The target is small ribosomal subunit protein bS16 from Gammaproteobacteria, and the binder is an antibody Fv with a heavy chain (H:) and a light chain (L:).

Target sequence: MVTIRLSRGGSKKNPFYQIVVADIRSKRDGRYIERLGFYNPTAKGGEIPLRIDRERADYWISQGAQPTDRAKQLLKQAASEAVAA

Starting antibody, with each chain numbered sequentially from its first residue: VH: QVQLQESGPGLVKPSETLSLTCTVSGGSIKGYLLSWIRQPPGKGLEWIGYIIPGIMTEYNPSLKSRVTISVDTAKNQFSLNLNSVTAADTAVYYCARRSSIKDKKGRRITIIDVWGQGTPVTVSS VL: DIVMTQSPLSLPVTPGEPASMSCRSSQSLLYSNGKNLLDWYLQKPGQSPQLLIYLASNRASGVSDRFSGSGSGTNFTLKISRVEAEDVGVYYCMQHRSFTETFGPGTKVDIK

Computed backbone of the complex, before any changes:
């Protein structure tokens, strides 16, 4: 079973998240099928907070991938923002 | 004012590695999208790739096997390495920074807000 | 890969008159938020490129209202309502709809 989830990176005080397609049975962050983008929760000023390839996300969902609740929120946010760059 | 300045050798021998550095002054690199773009003589602009420090890189597929973009956060710099150069890699090389801004309706968008001056590189024996 | 084309490649203009140029993409640049991820840059002779229009139709800070961008999907237009001598240079469109970005070949604007 394939999921769309966040994979934590960065440091304890400065985390960021890759948004990835992965097998749900994967036990660790860092293993994934495809990277869809990233989320920087501590972005400020002109820093880039969110970037998602929505077209690739939609493809995987059409193939049965299940987004986590957090991934769903970010996918919804990306649909309302121009963040593909 | 944020300023970007490219530096590096102007002449590189074929088959060697082209190495350029972009120094950012008056602004930050962390969390920004940092790009390299080149322009061969008399030709148009060609995107090489970008890095978001510590987060991701993307490269032009035609160059991906030869290119590496890296950062030195302590020096507020980012760099381009292009391996195995040929005469086709002769160009003016630009660094650029993208930032996120809000539009009139408060939505976040990303634009290139600063370009470097460009540095000419010739690949010749 | 998204291929970008521009027309014309060379555009001779007369000061005081309008000018128009087009940009086309091999795939739609429309994002799910209704915005087209296409920017326009002007490179004046001997200078670095500078941002002119972002997201198809928005003028960058400091850009004259003589410039306007329009279009959606795969077809885009940049217009200059009254050409001035300082408008000489090469105009590039650039897509960032894909993570791998692409410039068009440029439209060179010269005074007749």
């Amino acid at each position: 079973m394939v999921t769309i989830r966040l994979s934590r990176g960065g440091s304890k005080k400065n985390p960021f998240y890759q948004i990835v397609v992965a097998d749900i049975r994967s036990k660790r962050d860092g293993r994934y099928i495809e990277r869809l983008g990233f989320y920087n929760p501590t972005a400020k000023g002109g820093e880039i907070p969110l970037r998602i390839d929505r077209e690739r996300a939609d493809y995987w969902i059409s193939q049965g991938a299940q987004p986590t609740d957090r991934a769903k929120q970010l996918l919804k946010q990306a649909a309302s923002e121009a963040v593909a760059a | 004012q944020v300023q970007l300045q490219e530096s590096g050798p102007g002449l590189v021998k074929p088959s060697e590695t082209l190495s350029l550095t972009c120094t950012v002054s008056g602004g930050s690199i962390k969390g920004y999208l940092l790009s390299w773009i080149r322009q061969p003589p008399g030709k148009g602009l060609e995107w090489i790739g970008y890095i978001i420090p510590g987060i991701m890189t993307e490269y032009n597929p035609s160059l991906k096997s030869r290119v590496t973009i890296s950062v030195d956060t302590a020096k507020n710099q980012f760099s381009l390495n292009l391996n195995s150069v040929t005469a086709a890699d002769t160009a003016v090389y630009y660094c650029a920074r993208r930032s996120s801004i809000k539009d009139k309706k408060g939505r976040r968008i990303t634009i290139i807000d600063v370009w470097g001056q460009g540095t000419p590189v010739t690949v010749s024996s | 890969d998204i291929v970008m084309t521009q027309s014309p490649l060379s555009l001779p203009v007369t000061p005081g008159e309008p000018a128009s140029m087009s940009c086309r993409s091999s795939q739609s640049l429309l994002y799910s938020n209704g915005k087209n991820l296409l920017d326009w840059y002007l490179q004046k002779p001997g200078q670095s490129p500078q941002l002119l229009i972002y997201l198809a139709s928005n003028r960058a800070s400091g850009v004259s209202d003589r410039f306007s961008g329009s279009g959606s999907g795969t077809n885009f237009t940049l217009k200059i309502s009254r050409v001035e001598a300082e408008d000489v240079g090469v105009y590039y469109c650039m897509q960032h709809r894909s993570f791998t970005e692409t410039f068009g070949p440029g439209t060179k604007v010269d005074i007749k």

The structures and the binding outcomes below are all computer predictions, and no experiment stands behind them.

The first variant carried one mutation in the third light-chain CDR, L:R97Y. It came out ahead of the starting design in the prediction and became the incumbent. L:Arg97 had made only light contact with the target's Glu55 and Ala84. L:Tyr97 lay against target Arg54 and Glu55, hydrogen-bonded to Asp58, and paired backbone to backbone with Arg54. The whole pose shifted too, so the gain can't be pinned on this side chain alone. A plausible reason is that tyrosine offers an aromatic face and a polar group without bringing another positive charge close to target Arg54.

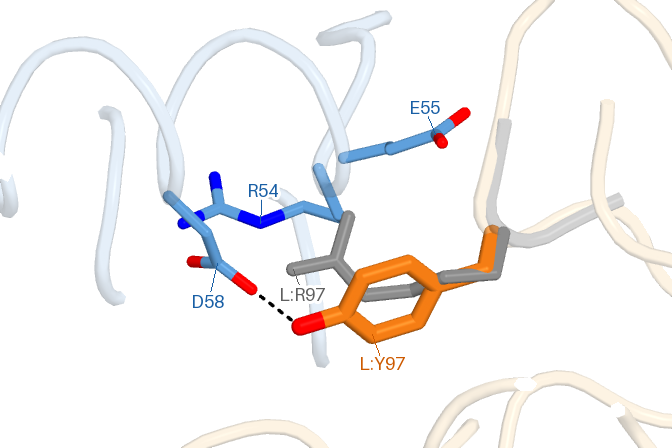
L:R97Y in close-up, with the old side chain in gray, the new one in orange and target residues Arg54, Glu55 and Asp58 in blue. Only one of the repeated predictions is pictured each time, with dashes for its possible hydrogen bonds; the text follows the consensus of the predictions, so the two can differ.

Next came a pair of heavy-chain mutations, H:P53N in CDR-H2 and H:R108I in CDR-H3. Predicted affinity was far higher, and both were carried forward. H:Pro53 had no steady contact with the target, whereas H:Asn53 rested on Phe16. H:Arg108 had paired with Ala82 through its backbone; H:Ile108 kept that pairing, added one with Val83, and set its side chain against Pro49 and Val83. The pose moved again, and H:Lys30 picked up a salt bridge with target Glu47. An apolar side chain probably suits the Pro49 and Val83 patch better than a charged one, but the two mutations were made together and their shares can't be separated.

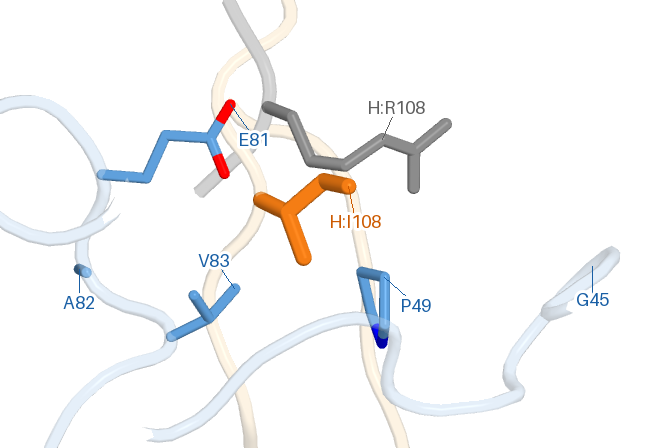
H:R108I beside target residues Gly45, Pro49, Glu81, Ala82 and Val83.

The following variant changed CDR-H1 with H:Y32Q. This was a far poorer predicted binder, so the incumbent stayed. H:Tyr32 had packed against target Gly46 and Glu47, while H:Gln32 only grazed Glu47. Glutamine has no aromatic ring to cover that loop, which may be why the loss was so large. Some contacts with the target's C-terminal end, made by H:Ile109 and L:Tyr31, also disappeared.

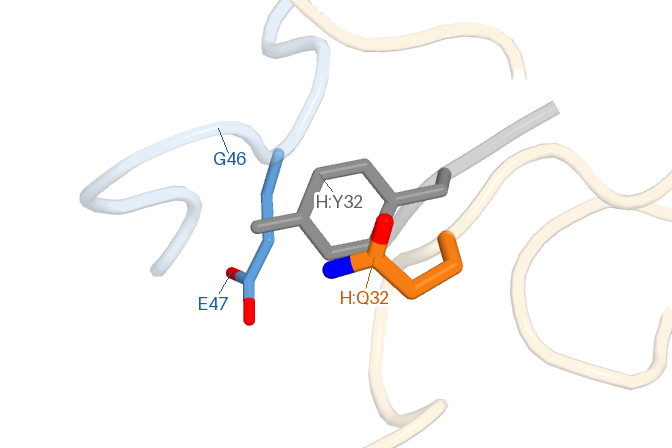
H:Y32Q beside target residues Gly46 and Glu47.

Two positions along the same loop, H:K30R swapped one positive side chain for another. Predicted affinity was about the same, and the incumbent was kept. H:Lys30 had packed on target Asn14 and formed a salt bridge with Glu47. H:Arg30 held on to Asn14 but lost the salt bridge. The positive charge was conserved, which may be why so little changed.

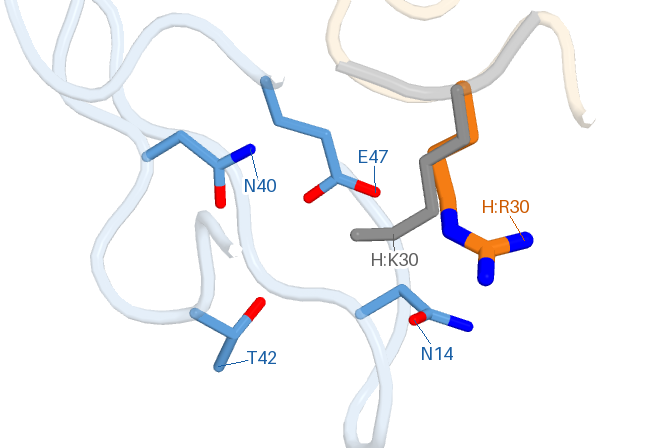
H:K30R beside target residues Asn14, Asn40, Thr42 and Glu47.

Another variant combined H:Y32N in CDR-H1 with H:S100R in CDR-H3. Together they were predicted to destabilize the complex badly, and neither was kept. In the incumbent, H:Tyr32 covered target Gly46 and Glu47, while H:Ser100 bonded to the backbone of both residues and packed on Ile48. The model found no placement of the variant that could be trusted, so its new contacts can't be read. Arginine is much larger than serine and may not fit where H:Ser100 sat so closely, though the loss of the tyrosine could account for some or all of the damage.

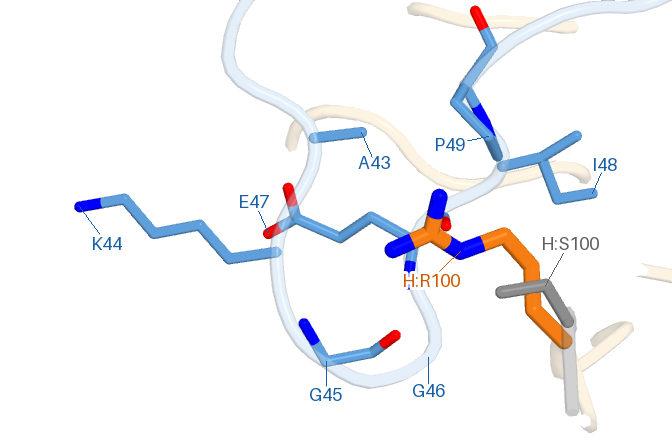
H:S100R, laid onto the earlier design's pose, beside target residues Ala43 to Pro49.

In CDR-L3, L:F99N replaced an aromatic residue with a small polar one. The prediction put it level with the incumbent, which stayed in place. L:Phe99 had packed broadly on target Leu36, Gly37, Arg51, Ile52, Asp53 and Ala85. L:Asn99 kept only the packing on Asp53, but its side chain bonded to the backbone of Leu36 and its own backbone bonded to Asp53. Those polar contacts may have made up for the lost apolar surface.

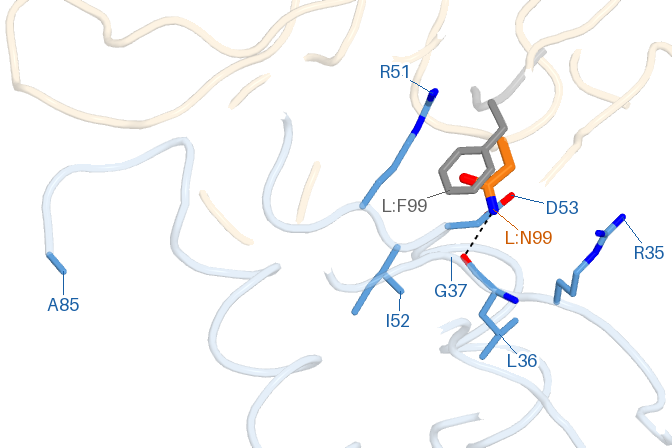
L:F99N beside target residues Arg35, Leu36, Gly37, Arg51, Ile52, Asp53 and Ala85.

Two tyrosines arrived together in the next variant, H:I108Y in CDR-H3 and L:N33Y in CDR-L1. They brought no real change in predicted affinity, and the incumbent held. H:Tyr108 kept contact with target Pro49 and reached Glu81, but gave up Val83 and the backbone pairing with Ala82 and Val83. L:Tyr33 packed on Glu81 and Ala82, which L:Asn33 had touched only lightly. Elsewhere, H:Ser100 lost its bonds to the backbone of Gly46 and Glu47. Gains and losses may have cancelled out, but the pair doesn't show what either mutation did alone.

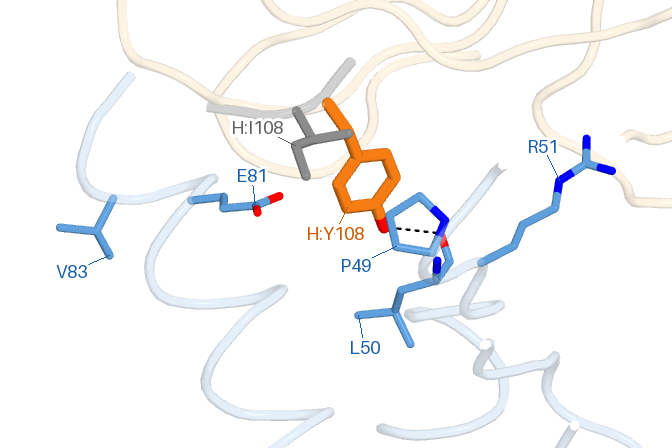
H:I108Y beside target residues Pro49, Leu50, Arg51, Glu81 and Val83.

L:N33D then tested a negative charge at that CDR-L1 position. It was neither a better nor a poorer predicted binder, and the incumbent was retained. L:Asn33 had only light contact with target Ala79, Ser80, Glu81 and Ala82, and L:Asp33 was just as loosely placed. With so little contact on either side of the swap, the added charge probably had little to act on, even near Glu81.

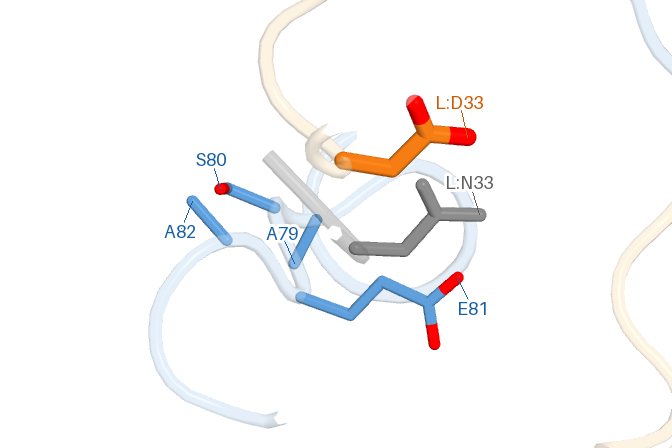
L:N33D beside target residues Ala79, Ser80, Glu81 and Ala82.

The next variant paired H:N53P, which restored the original proline in CDR-H2, with H:R107K in CDR-H3. It fell behind the incumbent in the prediction and was dropped. H:Pro53 lost the contact with target Phe16. H:Lys107 packed on Glu81, where H:Arg107 had merely brushed Ser80. The pose shifted as well, and H:Lys30 lost both Asn14 and its salt bridge with Glu47. Proline's lack of a polar side chain may count against it at position 53, but with two mutations and a moving pose that remains uncertain.

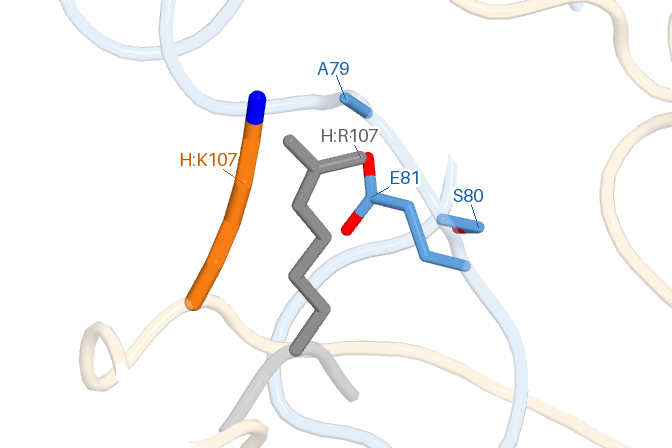
H:R107K beside target residues Ala79, Ser80 and Glu81.

With L:N33H, position 33 of the light chain received an aromatic, polar side chain. Predicted affinity barely moved, and the incumbent remained. L:His33 bonded to the backbone of target Ser80 and packed on Ser80 and Glu81, firmer contacts than L:Asn33 had made. Meanwhile L:Tyr31 lost its packing on Ala82 and Ala84, and H:Ile108 lost Val83. The local gain was probably offset by these losses nearby.

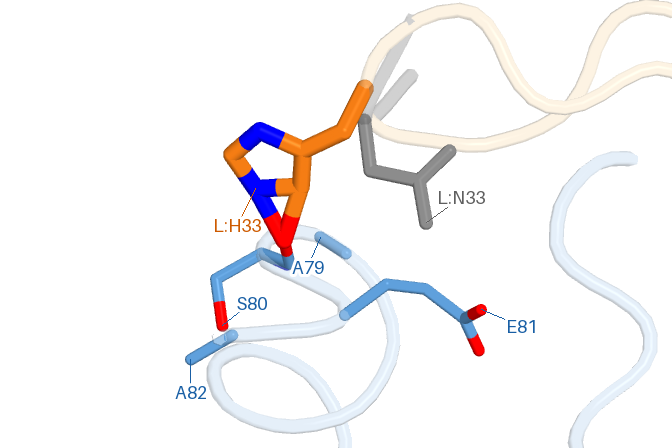
L:N33H beside target residues Ala79, Ser80, Glu81 and Ala82.

Position 99 of the light chain was changed again, this time with L:F99L. The mutation was predicted to stabilize the complex, and the variant became the new incumbent. L:Leu99 still packed on target Leu36, Gly37, Arg51 and Asp53, though it no longer reached Ile52 or Ala85. Over in CDR-H2, H:Met56 gained contact with Phe16 and Gln18. Leucine may suit this spot because it stays apolar while taking up less room than phenylalanine.

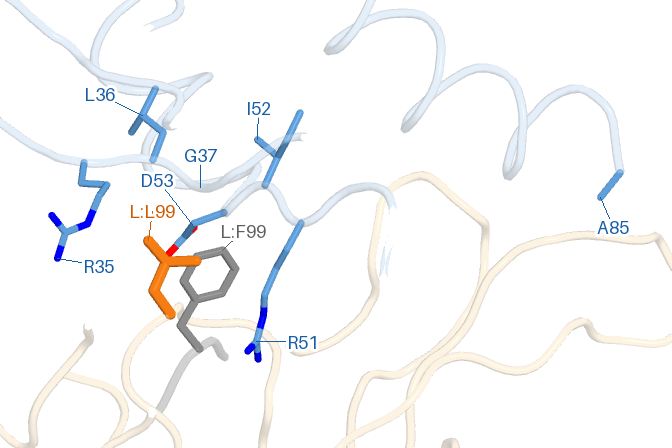
L:F99L beside target residues Arg35, Leu36, Gly37, Arg51, Ile52, Asp53 and Ala85.

L:E101R, also in CDR-L3, reversed a charge. It was expected to hurt binding severely, and the incumbent stood. L:Glu101 had formed a salt bridge with target Arg51. L:Arg101 placed a like charge near that same residue, and its bond to the backbone of Ala85 evidently didn't compensate in the prediction. Repulsion between the two arginines is the likely reason, and H:Leu33 and H:Tyr50 also lost contacts with Arg51.

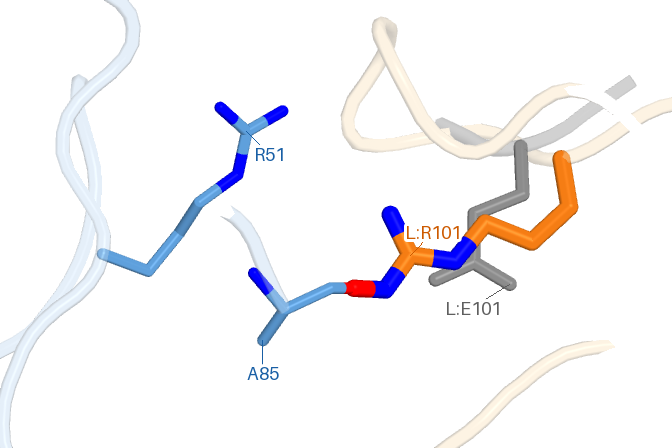
L:E101R beside target residues Arg51 and Ala85.

CDR-H2 then took two mutations at once, H:Y50R and H:T57V. The result was a far poorer predicted binder, and neither was carried forward. H:Tyr50 had packed on target Arg51 and hydrogen-bonded to it, whereas H:Arg50 set a second positive charge beside it. H:Val57 kept the backbone hydrogen bond to Arg35 that H:Thr57 had made. The clash of charges at position 50 is therefore the likelier cause, although the mutations were never tried apart.

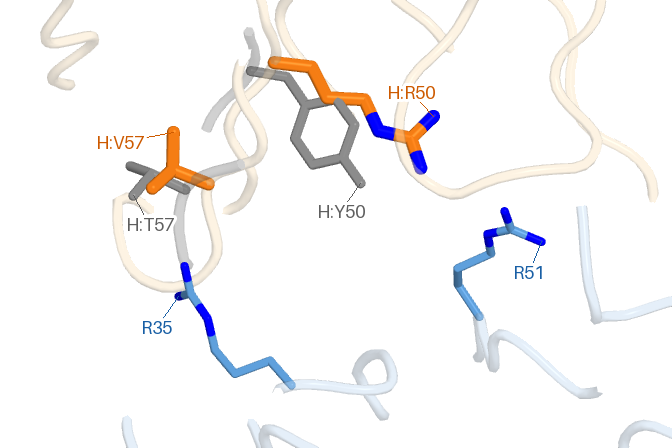
H:Y50R and H:T57V beside target residues Arg35 and Arg51.

Two tryptophans followed, H:K105W in CDR-H3 and L:S32W in CDR-L1. Predicted affinity held steady, and so did the incumbent. Position 105 had no steady contact with the target before or after. L:Ser32 had touched only Ala79, while L:Trp32 spread over Ile52, Arg54, Ala57, Asp58, Leu75, Ala78 and Ala79 and hydrogen-bonded to Asp58. The contacts don't explain why so much new surface earned nothing in the prediction.

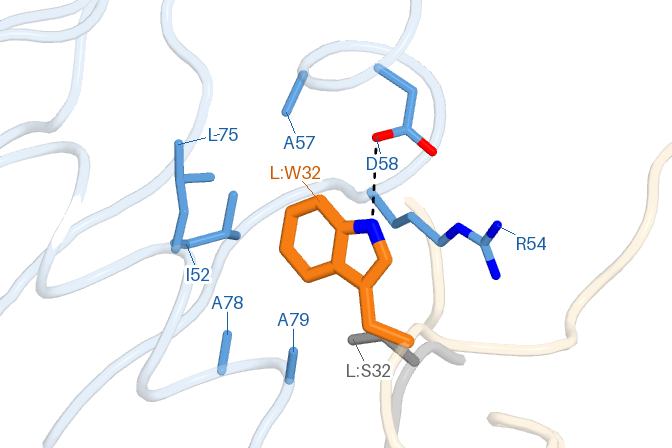
L:S32W beside target residues Ile52, Arg54, Ala57, Asp58, Leu75, Ala78 and Ala79.

Another double variant joined H:I52T in CDR-H2 with H:R98P in CDR-H3. Predicted affinity was far lower, and the incumbent was unchanged. H:Thr52 still met target Phe16 and Phe38, as H:Ile52 had. H:Arg98 had sat near Arg51 despite their like charges, and H:Pro98 only skimmed Ile48. H:Tyr50 lost all its contact with Arg51. Threonine gives those phenylalanines a smaller apolar surface than isoleucine does, which may have contributed, but the contacts don't say which mutation did the harm.

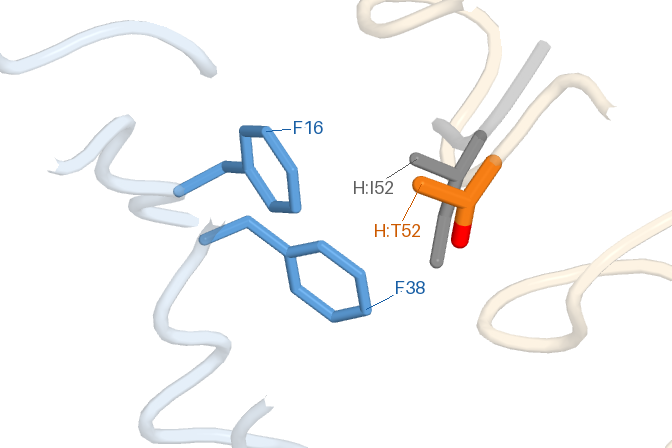
H:I52T beside target residues Phe16 and Phe38.

L:L99Y put an aromatic residue back at light-chain position 99. It was a poorer predicted binder than the incumbent, which kept its leucine. L:Tyr99 gained contact with target Ile52 and bonded to the backbone of Leu36, Arg51 and Ile52. Yet H:Tyr50 lost its hydrogen bond to Arg51, and H:Met56 let go of Phe16 and Gln18. The larger side chain may have disturbed its neighbors more than its own contacts repaid.

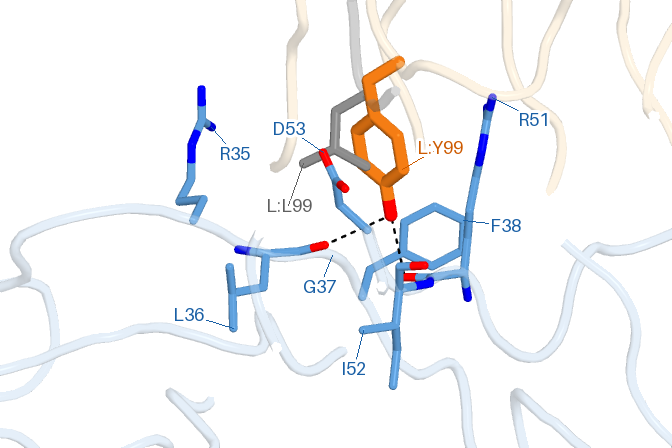
L:L99Y beside target residues Arg35, Leu36, Gly37, Phe38, Arg51, Ile52 and Asp53.

The best design overall was therefore the incumbent carrying L:R97Y, H:P53N, H:R108I and L:F99L, with a predicted affinity far above that of the starting antibody.

Final antibody: VH: QVQLQESGPGLVKPSETLSLTCTVSGGSIKGYLLSWIRQPPGKGLEWIGYIINGIMTEYNPSLKSRVTISVDTAKNQFSLNLNSVTAADTAVYYCARRSSIKDKKGRIITIIDVWGQGTPVTVSS VL: DIVMTQSPLSLPVTPGEPASMSCRSSQSLLYSNGKNLLDWYLQKPGQSPQLLIYLASNRASGVSDRFSGSGSGTNFTLKISRVEAEDVGVYYCMQHYSLTETFGPGTKVDIK

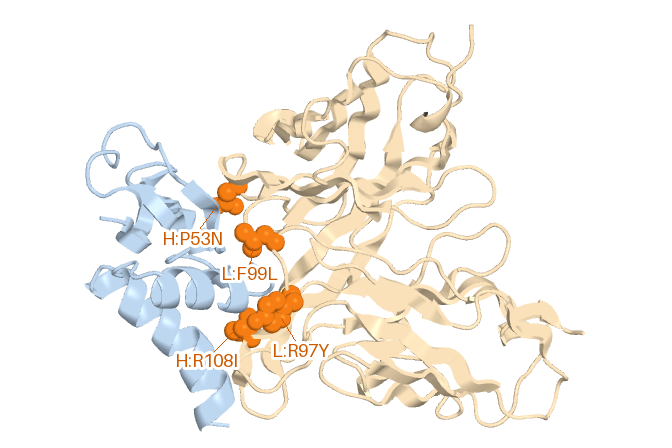
The whole final complex, with the target in pale blue, the binder in pale orange and the side chains that differ from the start as orange spheres.

For this target, the predictions favor a binder that treats Arg51 as an anchor. L:Glu101 pairs with its charge and H:Tyr50 lies against it. An arginine at light-chain position 101 was heavily penalized, and one at heavy-chain position 50 probably was too, though it was tried only alongside another mutation. The Gly46 and Glu47 loop wants an aromatic side chain from H:Tyr32, since glutamine there cost a great deal. H:Ser100 sits close to the same loop, where a small polar residue looks safer than a bulky charged one, with the caveat that arginine was tested only in a pair. H:Lys30 can be lysine or arginine.

Around Phe16 and Phe38, the predictions favor keeping H:Ile52 apolar and H:Asn53 in place of proline, but both lessons come from paired mutations. H:Ile108 suits the patch by Pro49, and tyrosine may serve there as well. At L:99, a mid-sized apolar leucine was preferred to phenylalanine, asparagine or tyrosine. At L:97, tyrosine was preferred to arginine beside Arg54 and Glu55. Light-chain position 33 tolerated every change tried, so it is a poor place to look for gains. Above all, extra contacts were no guarantee of a better prediction, and a new side chain was worth little when it cost its neighbors their hold on the target.